Q: How can a nanobody hold a site where acidic helices run beside a strand, so that charges, nonpolar patches and backbone groups all need partners? The target is nucleoside 2-deoxyribosyltransferase from Candidatus Paceibacterota.

Target sequence: MKIFFSTSPRAKQDYSQEIERIYSYLDKNGLQLTDEIIRNVTEDEFYSWNDAQRKKYYVNTMHAIKKADICIFEATYPSLGVGHLINQALINGKPVITMYTNGKKPFMLDSADIDKITLVEYDKTNLETVLSSALEYAKEDSDVRFDFLISAAIGRYLNWISRVKKIPRSVFLRGMIEERMKADAEYGEV

Starting nanobody: QVQLQESGGGLVQAGGSLRLSCAASGRTSSIRAMGWFRQAPGTEREFVAAINVRTDPTYYADSVKGRFTISIDKAKNTVYLQMNSLKPEDTAVYYCAALVIRRGANAEFYWGQGTQVTVSS

In silico complex, binder last:
Amino acid sequence: MKIFFSTSPRAKQDYSQEIERIYSYLDKNGLQLTDEIIRNVTEDEFYSWNDAQRKKYYVNTMHAIKKADICIFEATYPSLGVGHLINQALINGKPVITMYTNGKKPFMLDSADIDKITLVEYDKTNLETVLSSALEYAKEDSDVRFDFLISAAIGRYLNWISRVKKIPRSVFLRGMIEERMKADAEYGEV
Amino acid sequence: QVQLQESGGGLVQAGGSLRLSCAASGRTSSIRAMGWFRQAPGTEREFVAAINVRTDPTYYADSVKGRFTISIDKAKNTVYLQMNSLKPEDTAVYYCAALVIRRGANAEFYWGQGTQVTVSS
């Protein structure tokens, strides 16, 4: 399973131990990082980059997000850059875990697809427990392949409604099930 | 709304054992982890043990490794802390905690009211 992890380089001033604990957890649990640039760069070095270096970083970061199965962000330090990367992960259909500590919840973390964001507070004592639980949730919330036989009548209806609504059959089916899931209040607590 | 009810605390001699229980009720299907924290007078609350309720990895504070065992009865949504070889330093109020993760909402921690454990020397 491939993981993209990022945070603000400015977070290293006060949260370097927490950042390294996240990296160490991922290494020890056999999770493959798609990128380690933030781990290996100093704050001063990062913010001294010229335009070409910044563009190369951005291109490589977008590629690393696209390769990942799950994206994790440490967002205690306020950062427009981290906010942008979160949105890019969501645009690419990636489950997003956003972690913060010390009550510093990321302000105005709104997205077009909040269903794909897990926002969780951690502390020095529970970081690994929180991270492991969020990763298990994100795996379960990932899209899965599911197939089964349908009747010819169902097949004809799906073809018809797909043409009428100009959407793929799979999009229509997922939408129907998602509406039922929202209407089933007891299940909405899972 | 998750409610947590601890039980099993009490007074025990050093070297003895106790078993704490924490039953979760309410909307428990979204619980992803349960665990125990403790707080002695004049100290900050400290982590003791946790278990991932879906996949069963366990985590322990160094101070309790080898002496305490966390386990879960998933059918009852109940987590247990078996505390062996108890020391006076283990004297504290023990709090159950549950981490809830739901689709479209912030993850939340829920806490029990605590149960007193006292280890006499």
């Amino acid at each position: 399973m491939k993981i993209f992890f990022s945070t603000s380089p400015r977070a290293k001033q006060d949260y370097s131990q927490e950042i390294e604990r996240i990296y160490s957890y991922l290494d020890k649990n056999g999770l493959q990082l798609t990128d380690e640039i933030i781990r290996n760069v100093t704050e001063d070095e990062f913010y001294s980059w010229n335009d070409a270096q910044r563009k190369k970083y951005y291109v490589n970061t977008m590629h690393a997000i696209k390769k990942a199965d799950i994206c994790i962000f440490e967002a205690t330090y306020p950062s427009l850059g981290v906010g942008h990367l979160i949105n890019q992960a969501l645009i690419n259909g990636k489950p997003v875990i956003t972690m913060y500590t010390n009550g510093k919840k990321p302000f105005m973390l709104d997205s077009a697809d909040i269903d794909k964001i897990t926002l969780v507070e951690y502390d020095k004592t529970n970081l690994e427990t929180v991270l492991s639980s969020a990763l298990e949730y994100a795996k379960e919330d990932s899209d899965v392949r599911f197939d089964f036989l349908i009747s010819a009548a169902i097949g004809r209806y799906l073809n018809w409604i797909s043409r009428v609504k100009k959407i793929p059959r799979s999009v229509f089916l997922r939408g129907m099930i998602e509406e039922r899931m929202k209407a089933d209040a007891e299940y909405g607590e899972v | 709304q998750v409610q947590l009810q601890e039980s099993g605390g009490g007074l025990v001699q050093a070297g003895g054992s106790l078993r704490l229980s924490c039953a979760a009720s309410g909307r428990t299907s979204s619980i992803r982890a349960m665990g125990w924290f403790r707080q002695a007078p004049g100290t900050e609350r400290e982590f003791v043990a946790a278990i991932n309720v879906r996949t069963d990895p366990t985590y322990y504070a160094d101070s309790v490794k080898g002496r305490f065992t966390i386990s879960i009865d998933k059918a009852k949504n109940t987590v247990y802390l078996q505390m062996n070889s108890l020391k006076p330093e283990d004297t504290a109020v023990y709090y159950c905690a549950a981490l809830v993760i739901r689709r479209g909402a912030n993850a939340e921690f829920y806490w029990g009211q605590g149960t007193q454990v006292t280890v006499s020397s």

A: The structures and binding effects discussed here are all computed, and none is measured. Numbering runs sequentially along each chain, without an antibody scheme. Mutations are always in the nanobody, and the starting design is the first running best.

Q: Ser29 in CDR1 grazes target Glu189 and Val190. Tighter or looser binding after S29N?

A: Neither, really, in the prediction. Asn29 only brushes target Tyr187, Gly188 and Glu189, so one small polar group at the rim probably serves as well as another. Ser29 stays.

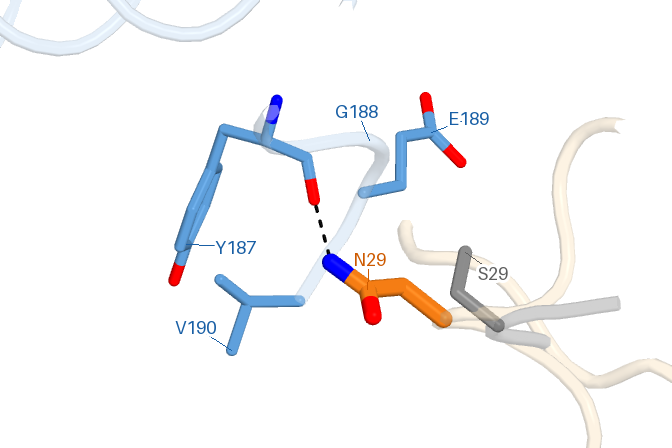
S29N near target Tyr187 to Val190, with the old side chain gray, the new one orange and target residues blue. Here and below, any dashes link polar atoms that lie close in one sampled model; the discussion ignores those that don't recur across predictions.

Q: S29V+R32L+A50P+L99V changes that serine, an arginine that meets target Tyr137 and pairs with Glu140, and residues resting on target Thr129 and Val130. How does it bind compared with the running best?

A: Far more weakly, the prediction says, with no reliable pose. Losing a salt bridge or straining CDR2 with proline could be responsible.

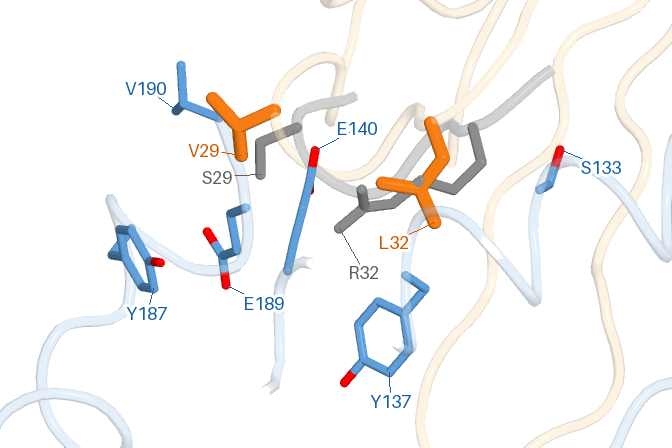
S29V and R32L near target Tyr137, Glu140 and Val190.

Q: In CDR3, Arg103 forms salt bridges with target Asp115 and Asp141, Gly104 skims Asp115, and Ala107 pairs backbone to backbone with Leu119. Judge R103Y+G104M+A107L: does binding drop?

A: Yes, predicted binding drops steeply, and the placement becomes uncertain. The loop loses a charge and gains bulk, and either might dislodge it.

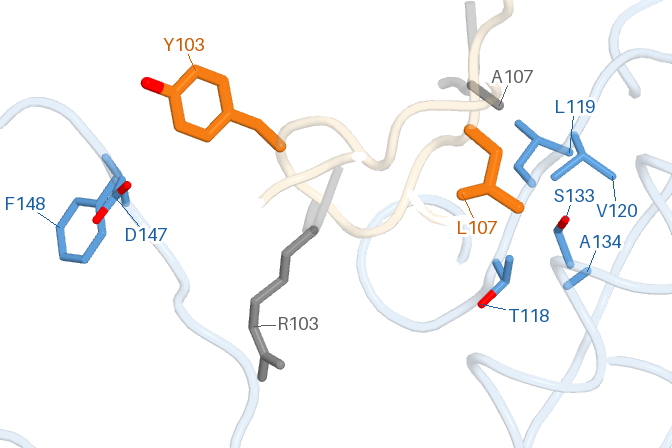
A107L and R103Y with target Thr118, Leu119 and Val120.

Q: Consider R27Y+T55R+Y59H. Arg27 has no steady partner, Thr55 rests on target Glu136, and Tyr59 covers target Glu128 and Thr129 while hydrogen bonding to Ser132. Does it raise, lower or preserve binding?

A: It lowers predicted binding. Tyr27 stays unengaged, and Arg55 pairs with target Glu136 but approaches the like-charged Lys139. His59 hardly reaches the helix, and binder Asn106 leaves target Leu119. The lost packing may outweigh the new salt bridge.

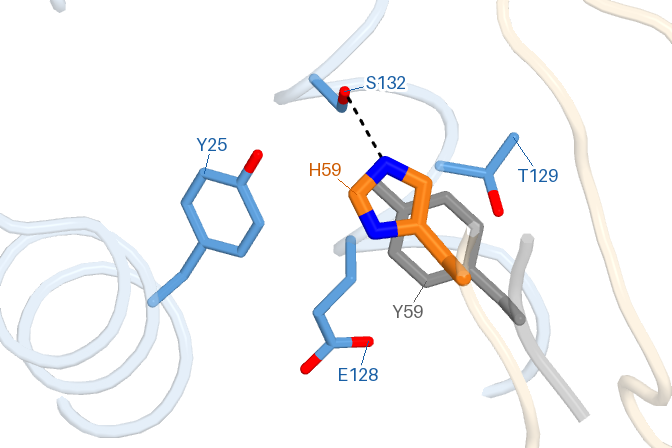
Y59H beside target Tyr25, Glu128, Thr129 and Ser132.

Q: Besides its backbone bond, Ala107 packs against target Val120. Tighter or looser after A107P?

A: Much looser, as modelled, with no dependable pose. Proline lacks an amide hydrogen and restricts the backbone, which likely spoils pairing with the target strand.

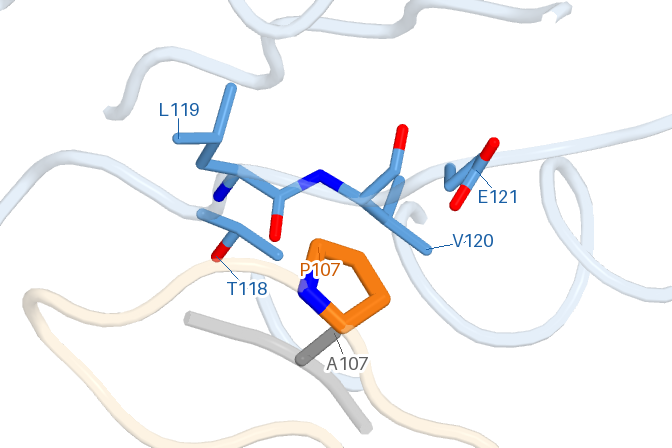
A107P laid onto the earlier pose, beside target Thr118 to Glu121.

Q: A33D+N52P+R103M+A107K alters two residues lightly touching target Ser133, plus the partners of target Asp141 and Leu119. How does it compare with the running best?

A: It is predicted to bind far more weakly, and no pose is convincing. Methionine cannot form arginine's salt bridges, and aspartate adds negative charge near an acidic helix, though neither effect is isolated.

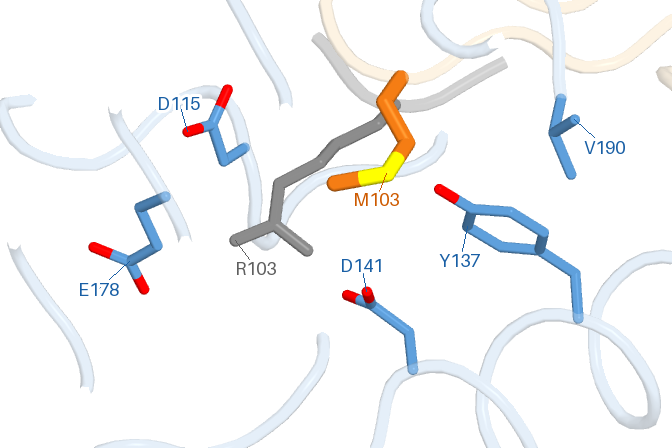
R103M laid onto the earlier pose, near target Asp115, Tyr137 and Asp141.

Q: Ile101 nestles among target Thr118, Ser133, Ala134 and Tyr137, Thr55 meets Glu136, and Ser29 and Gly104 make glancing contacts. Does binding drop with S29Y+T55V+I101L+G104P?

A: Yes, sharply in the prediction, leaving no trustworthy pose. Leucine may fit the hollow poorly, or proline may distort CDR3.

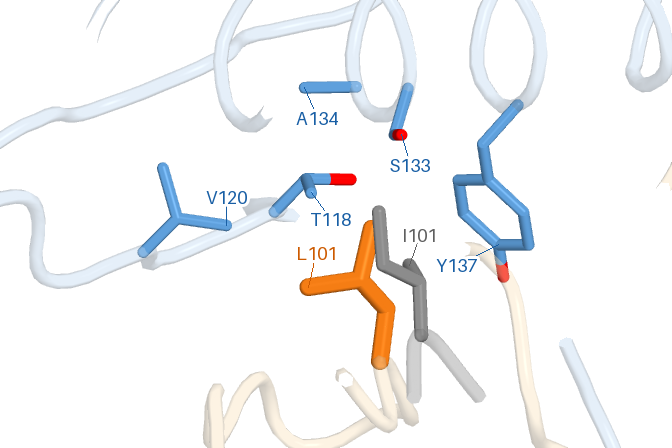
I101L among target Thr118, Ser133, Ala134 and Tyr137.

Q: Consider N52G+R54L+T55S+G104S. Arg54 pairs with target Glu140 and Thr55 rests on Glu136, while Asn52 and Gly104 touch only lightly. What happens to binding?

A: Predicted binding falls heavily, and the pose is unresolved. CDR2 gives up a charge and some side-chain bulk, plausibly loosening its hold on the helix.

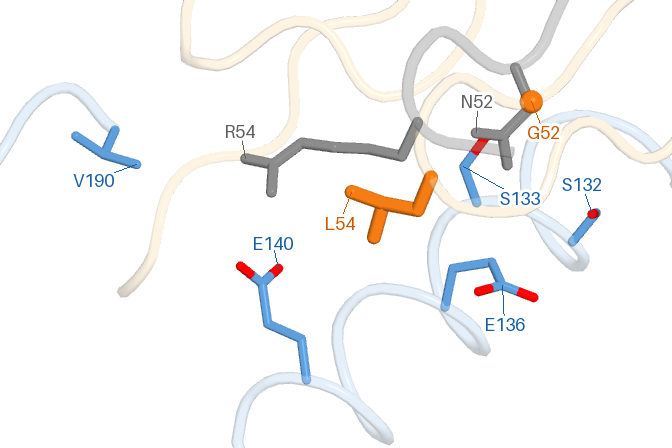
R54L and N52G near target Ser132, Glu136 and Glu140.

Q: Arg32 meets target Tyr137 and Glu140, Val53 has no steady partner, Leu99 touches target Val130, and Asn106 touches Leu119. Tighter or looser after R32F+V53T+L99Y+N106E?

A: Tighter, by prediction, and this becomes the running best. Phe32 spreads over target Ser133, Glu136, Tyr137 and Glu140, and Tyr99 spans Val130 and Ser133. Glu106 hydrogen bonds to target Tyr100 and pairs with Lys105, despite nearby Glu121. Thr53 stays unengaged. Broader packing and the new charge pair may repay the lost Arg32 salt bridge and reduced packing by Ile101 and Ala107, but the credit is shared.

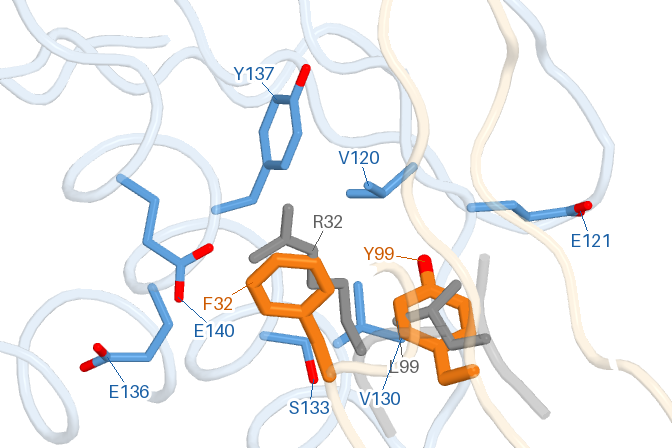
R32F and L99Y against target Val130, Ser133, Tyr137 and Glu140.

Q: Arg54 now lies on target Glu136 and pairs with Glu140, Arg103 pairs with Asp141, and Gly104 skims Asp115. How does R54K+R103V+G104L bind against the new running best?

A: Far more weakly, as computed, with no settled pose. Lysine keeps its position's charge, so suspicion leans toward the CDR3 mutations.

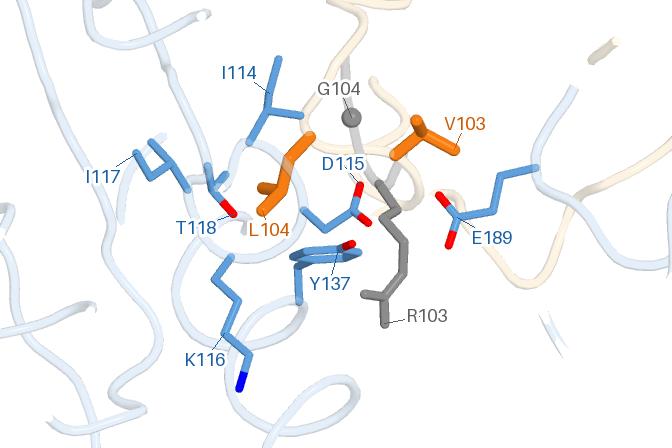
R103V and G104L laid onto the earlier pose, near target Asp115 and Tyr137.

Q: Tyr59 covers target Glu128 and Thr129, Ile101 meets Ser133 and Tyr137, and Arg103 and Glu106 hold their salt bridges. Judge Y59F+I101F+R103L+E106D: does binding drop?

A: Yes, a large drop is predicted. Both phenylalanines touch more of the target, but Leu103 merely grazes target Tyr137, and the shorter Asp106 keeps Lys105 while losing Tyr100 and Leu119. Extra packing apparently cannot replace those interactions.

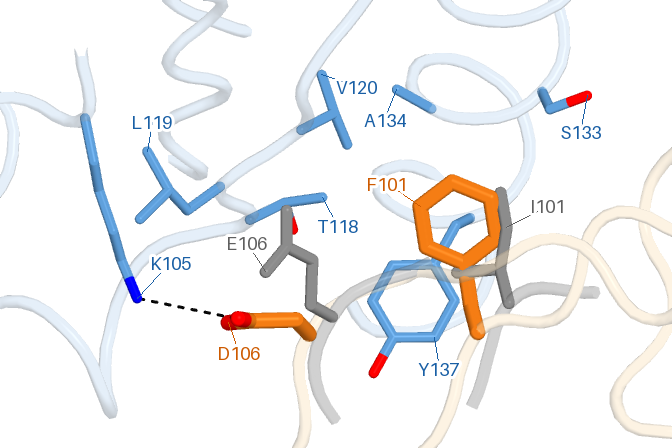
I101F and E106D with target Lys105, Leu119, Ala134 and Tyr137.

Q: Consider R103N alone. The arginine lies against target Asp115, pairs with Asp141 and makes a backbone hydrogen bond with Tyr137. Does this raise, lower or preserve binding?

A: It greatly lowers predicted binding, and no reliable pose remains. Asparagine is polar but short and neutral, so reach and positive charge probably matter, consistent with every other replacement here.

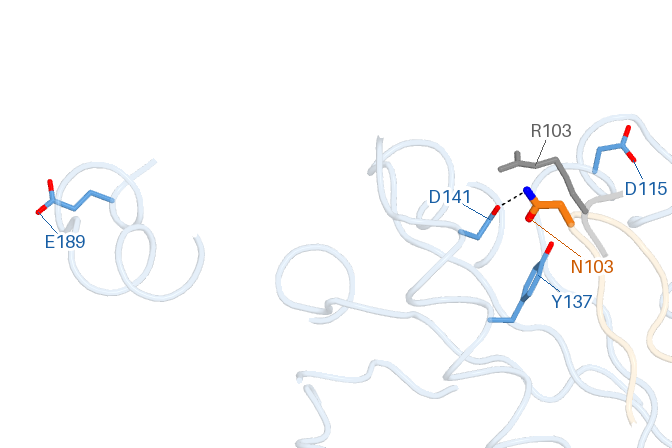
R103N near target Asp115, Tyr137 and Asp141.

Q: The rings of Phe32, Tyr59 and Tyr99 lie along the target helix from Glu128 to Glu140. Tighter or looser after F32I+Y59T+Y99P?

A: Far looser in the model, with the placement in doubt. Smaller side chains likely cover less helix, and proline may also disturb the base of CDR3.

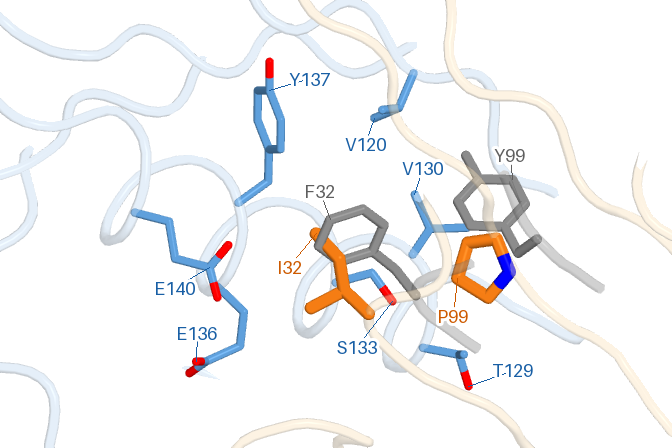
F32I and Y99P near target Val130, Ser133 and Tyr137.

Q: F32Q+Y59W+E106L changes the residues on target Tyr137, Thr129 and Lys105, respectively. How does it compare with the running best?

A: It is expected to bind more weakly. Gln32 keeps only target Ser133 and Tyr137, Trp59 meets just Ser132, and Leu106 retains only Leu119. Binder Ala107 also loses its backbone bond, suggesting a looser hold on both helix and strand.

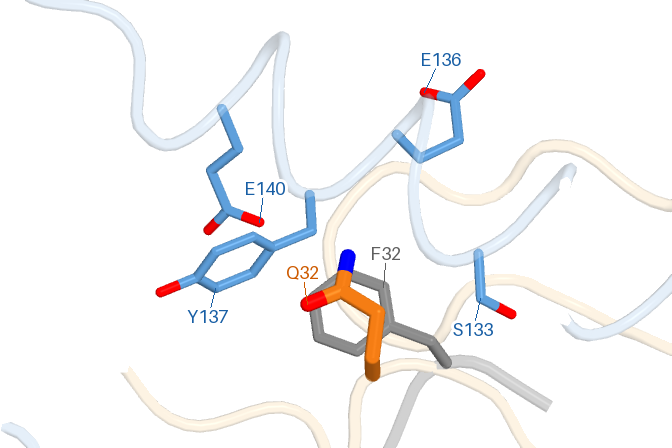
F32Q beside target Ser133, Glu136, Tyr137 and Glu140.

Q: Ala33 grazes target Thr129 and Ser133, Thr55 now just brushes Glu136, and Tyr59 covers Glu128 and Thr129. Does binding drop with A33E+T55H+Y59H?

A: Yes, predicted binding drops, and the nanobody shifts. Glu33 hydrogen bonds to target Ser133 but sits near Glu136, His55 meets Glu140, and His59 bonds to Glu136. Other polar contacts form, while binder Phe47 leaves target Thr125. Charge repulsion and lost packing may outweigh the gains.

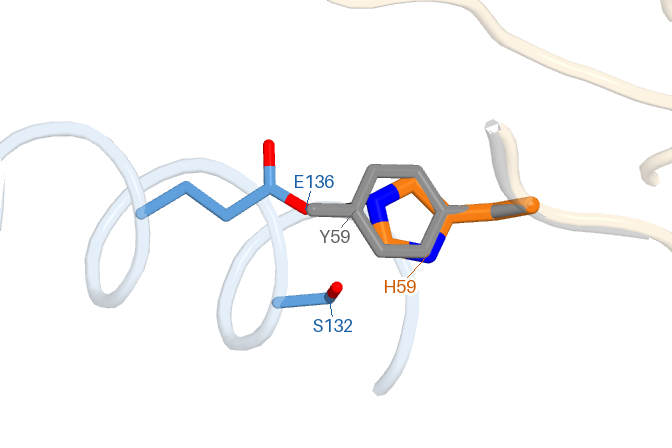
Y59H near target Ser132 and Glu136, with the old binder laid onto the new pose.

Q: Consider P57S in CDR2, where the proline has no steady target contact. Does it raise, lower or preserve binding?

A: It raises predicted binding, and the design becomes the running best. Ser57 has no steady partner either, so contacts do not explain the gain. A freer backbone might help the loop settle.

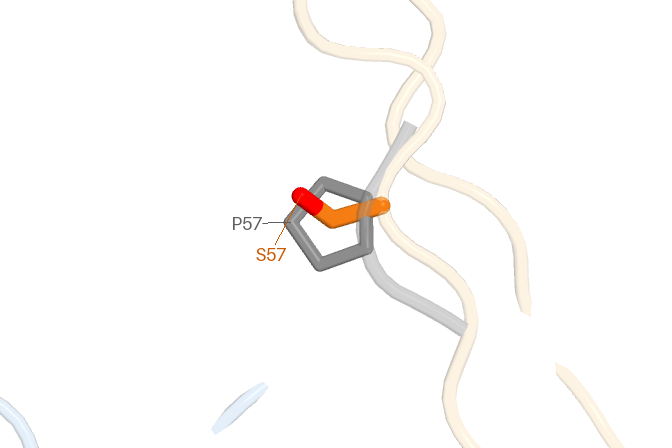
P57S, with no target residue close enough to be drawn.

Q: Ser30 is unengaged, Tyr99 spans target Val130 and Ser133, and Phe109 rests on Val130. Tighter or looser after S30I+Y99H+F109W?

A: Tighter, as predicted, and all three are kept. Ile30 finds no partner, His99 adds a hydrogen bond to target Ser133, and the larger Trp109 covers Thr129 as well as Val130. Binder Tyr59, Ile101 and Ala107 also gain packing, suggesting a snugger fit that no single mutation can claim.

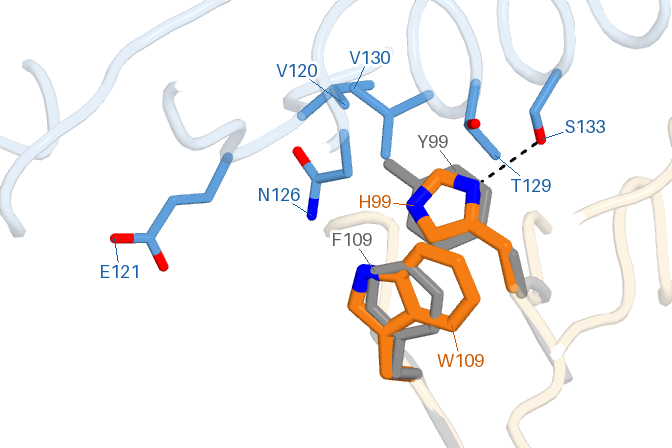
Y99H and F109W against target Thr129, Val130 and Ser133.

Q: Which design is best overall?

A: That last one, carrying S30I+R32F+V53T+P57S+L99H+N106E+F109W. It is predicted to bind far better than the start, with a confidently modelled interface.

Final nanobody: QVQLQESGGGLVQAGGSLRLSCAASGRTSIIFAMGWFRQAPGTEREFVAAINTRTDSTYYADSVKGRFTISIDKAKNTVYLQMNSLKPEDTAVYYCAAHVIRRGAEAEWYWGQGTQVTVSS

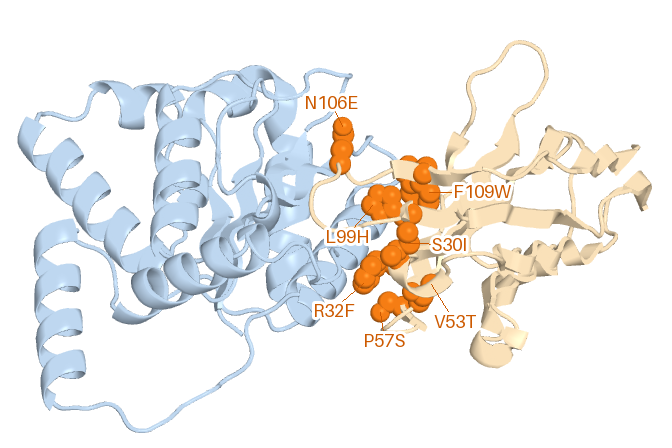
The final complex, with the target pale blue, the binder pale orange and side chains that differ from the start as orange spheres.

Q: What does this target want from a binder?

A: The predictions favor a long, positive Arg103 reaching target Asp115 and Asp141, and Ala107 with its backbone free to pair with target Leu119. Single mutations support those two most directly, along with serine over proline at binder position 57.

Evidence from combined mutations favors rings at binder positions 32, 59, 99 and 109 along the helix, with Ile101 filling the hollow beside target Ala134. Polar groups suit specific partners: Arg54 for target Glu140, His99 for Ser133, and Glu106 for Tyr100 and Lys105.

The predictions argue against neutralizing position 103 or putting proline at 107 and, less directly, against shrinking the rings, enlarging Gly104 or placing an acid at 33 beside the acidic helix.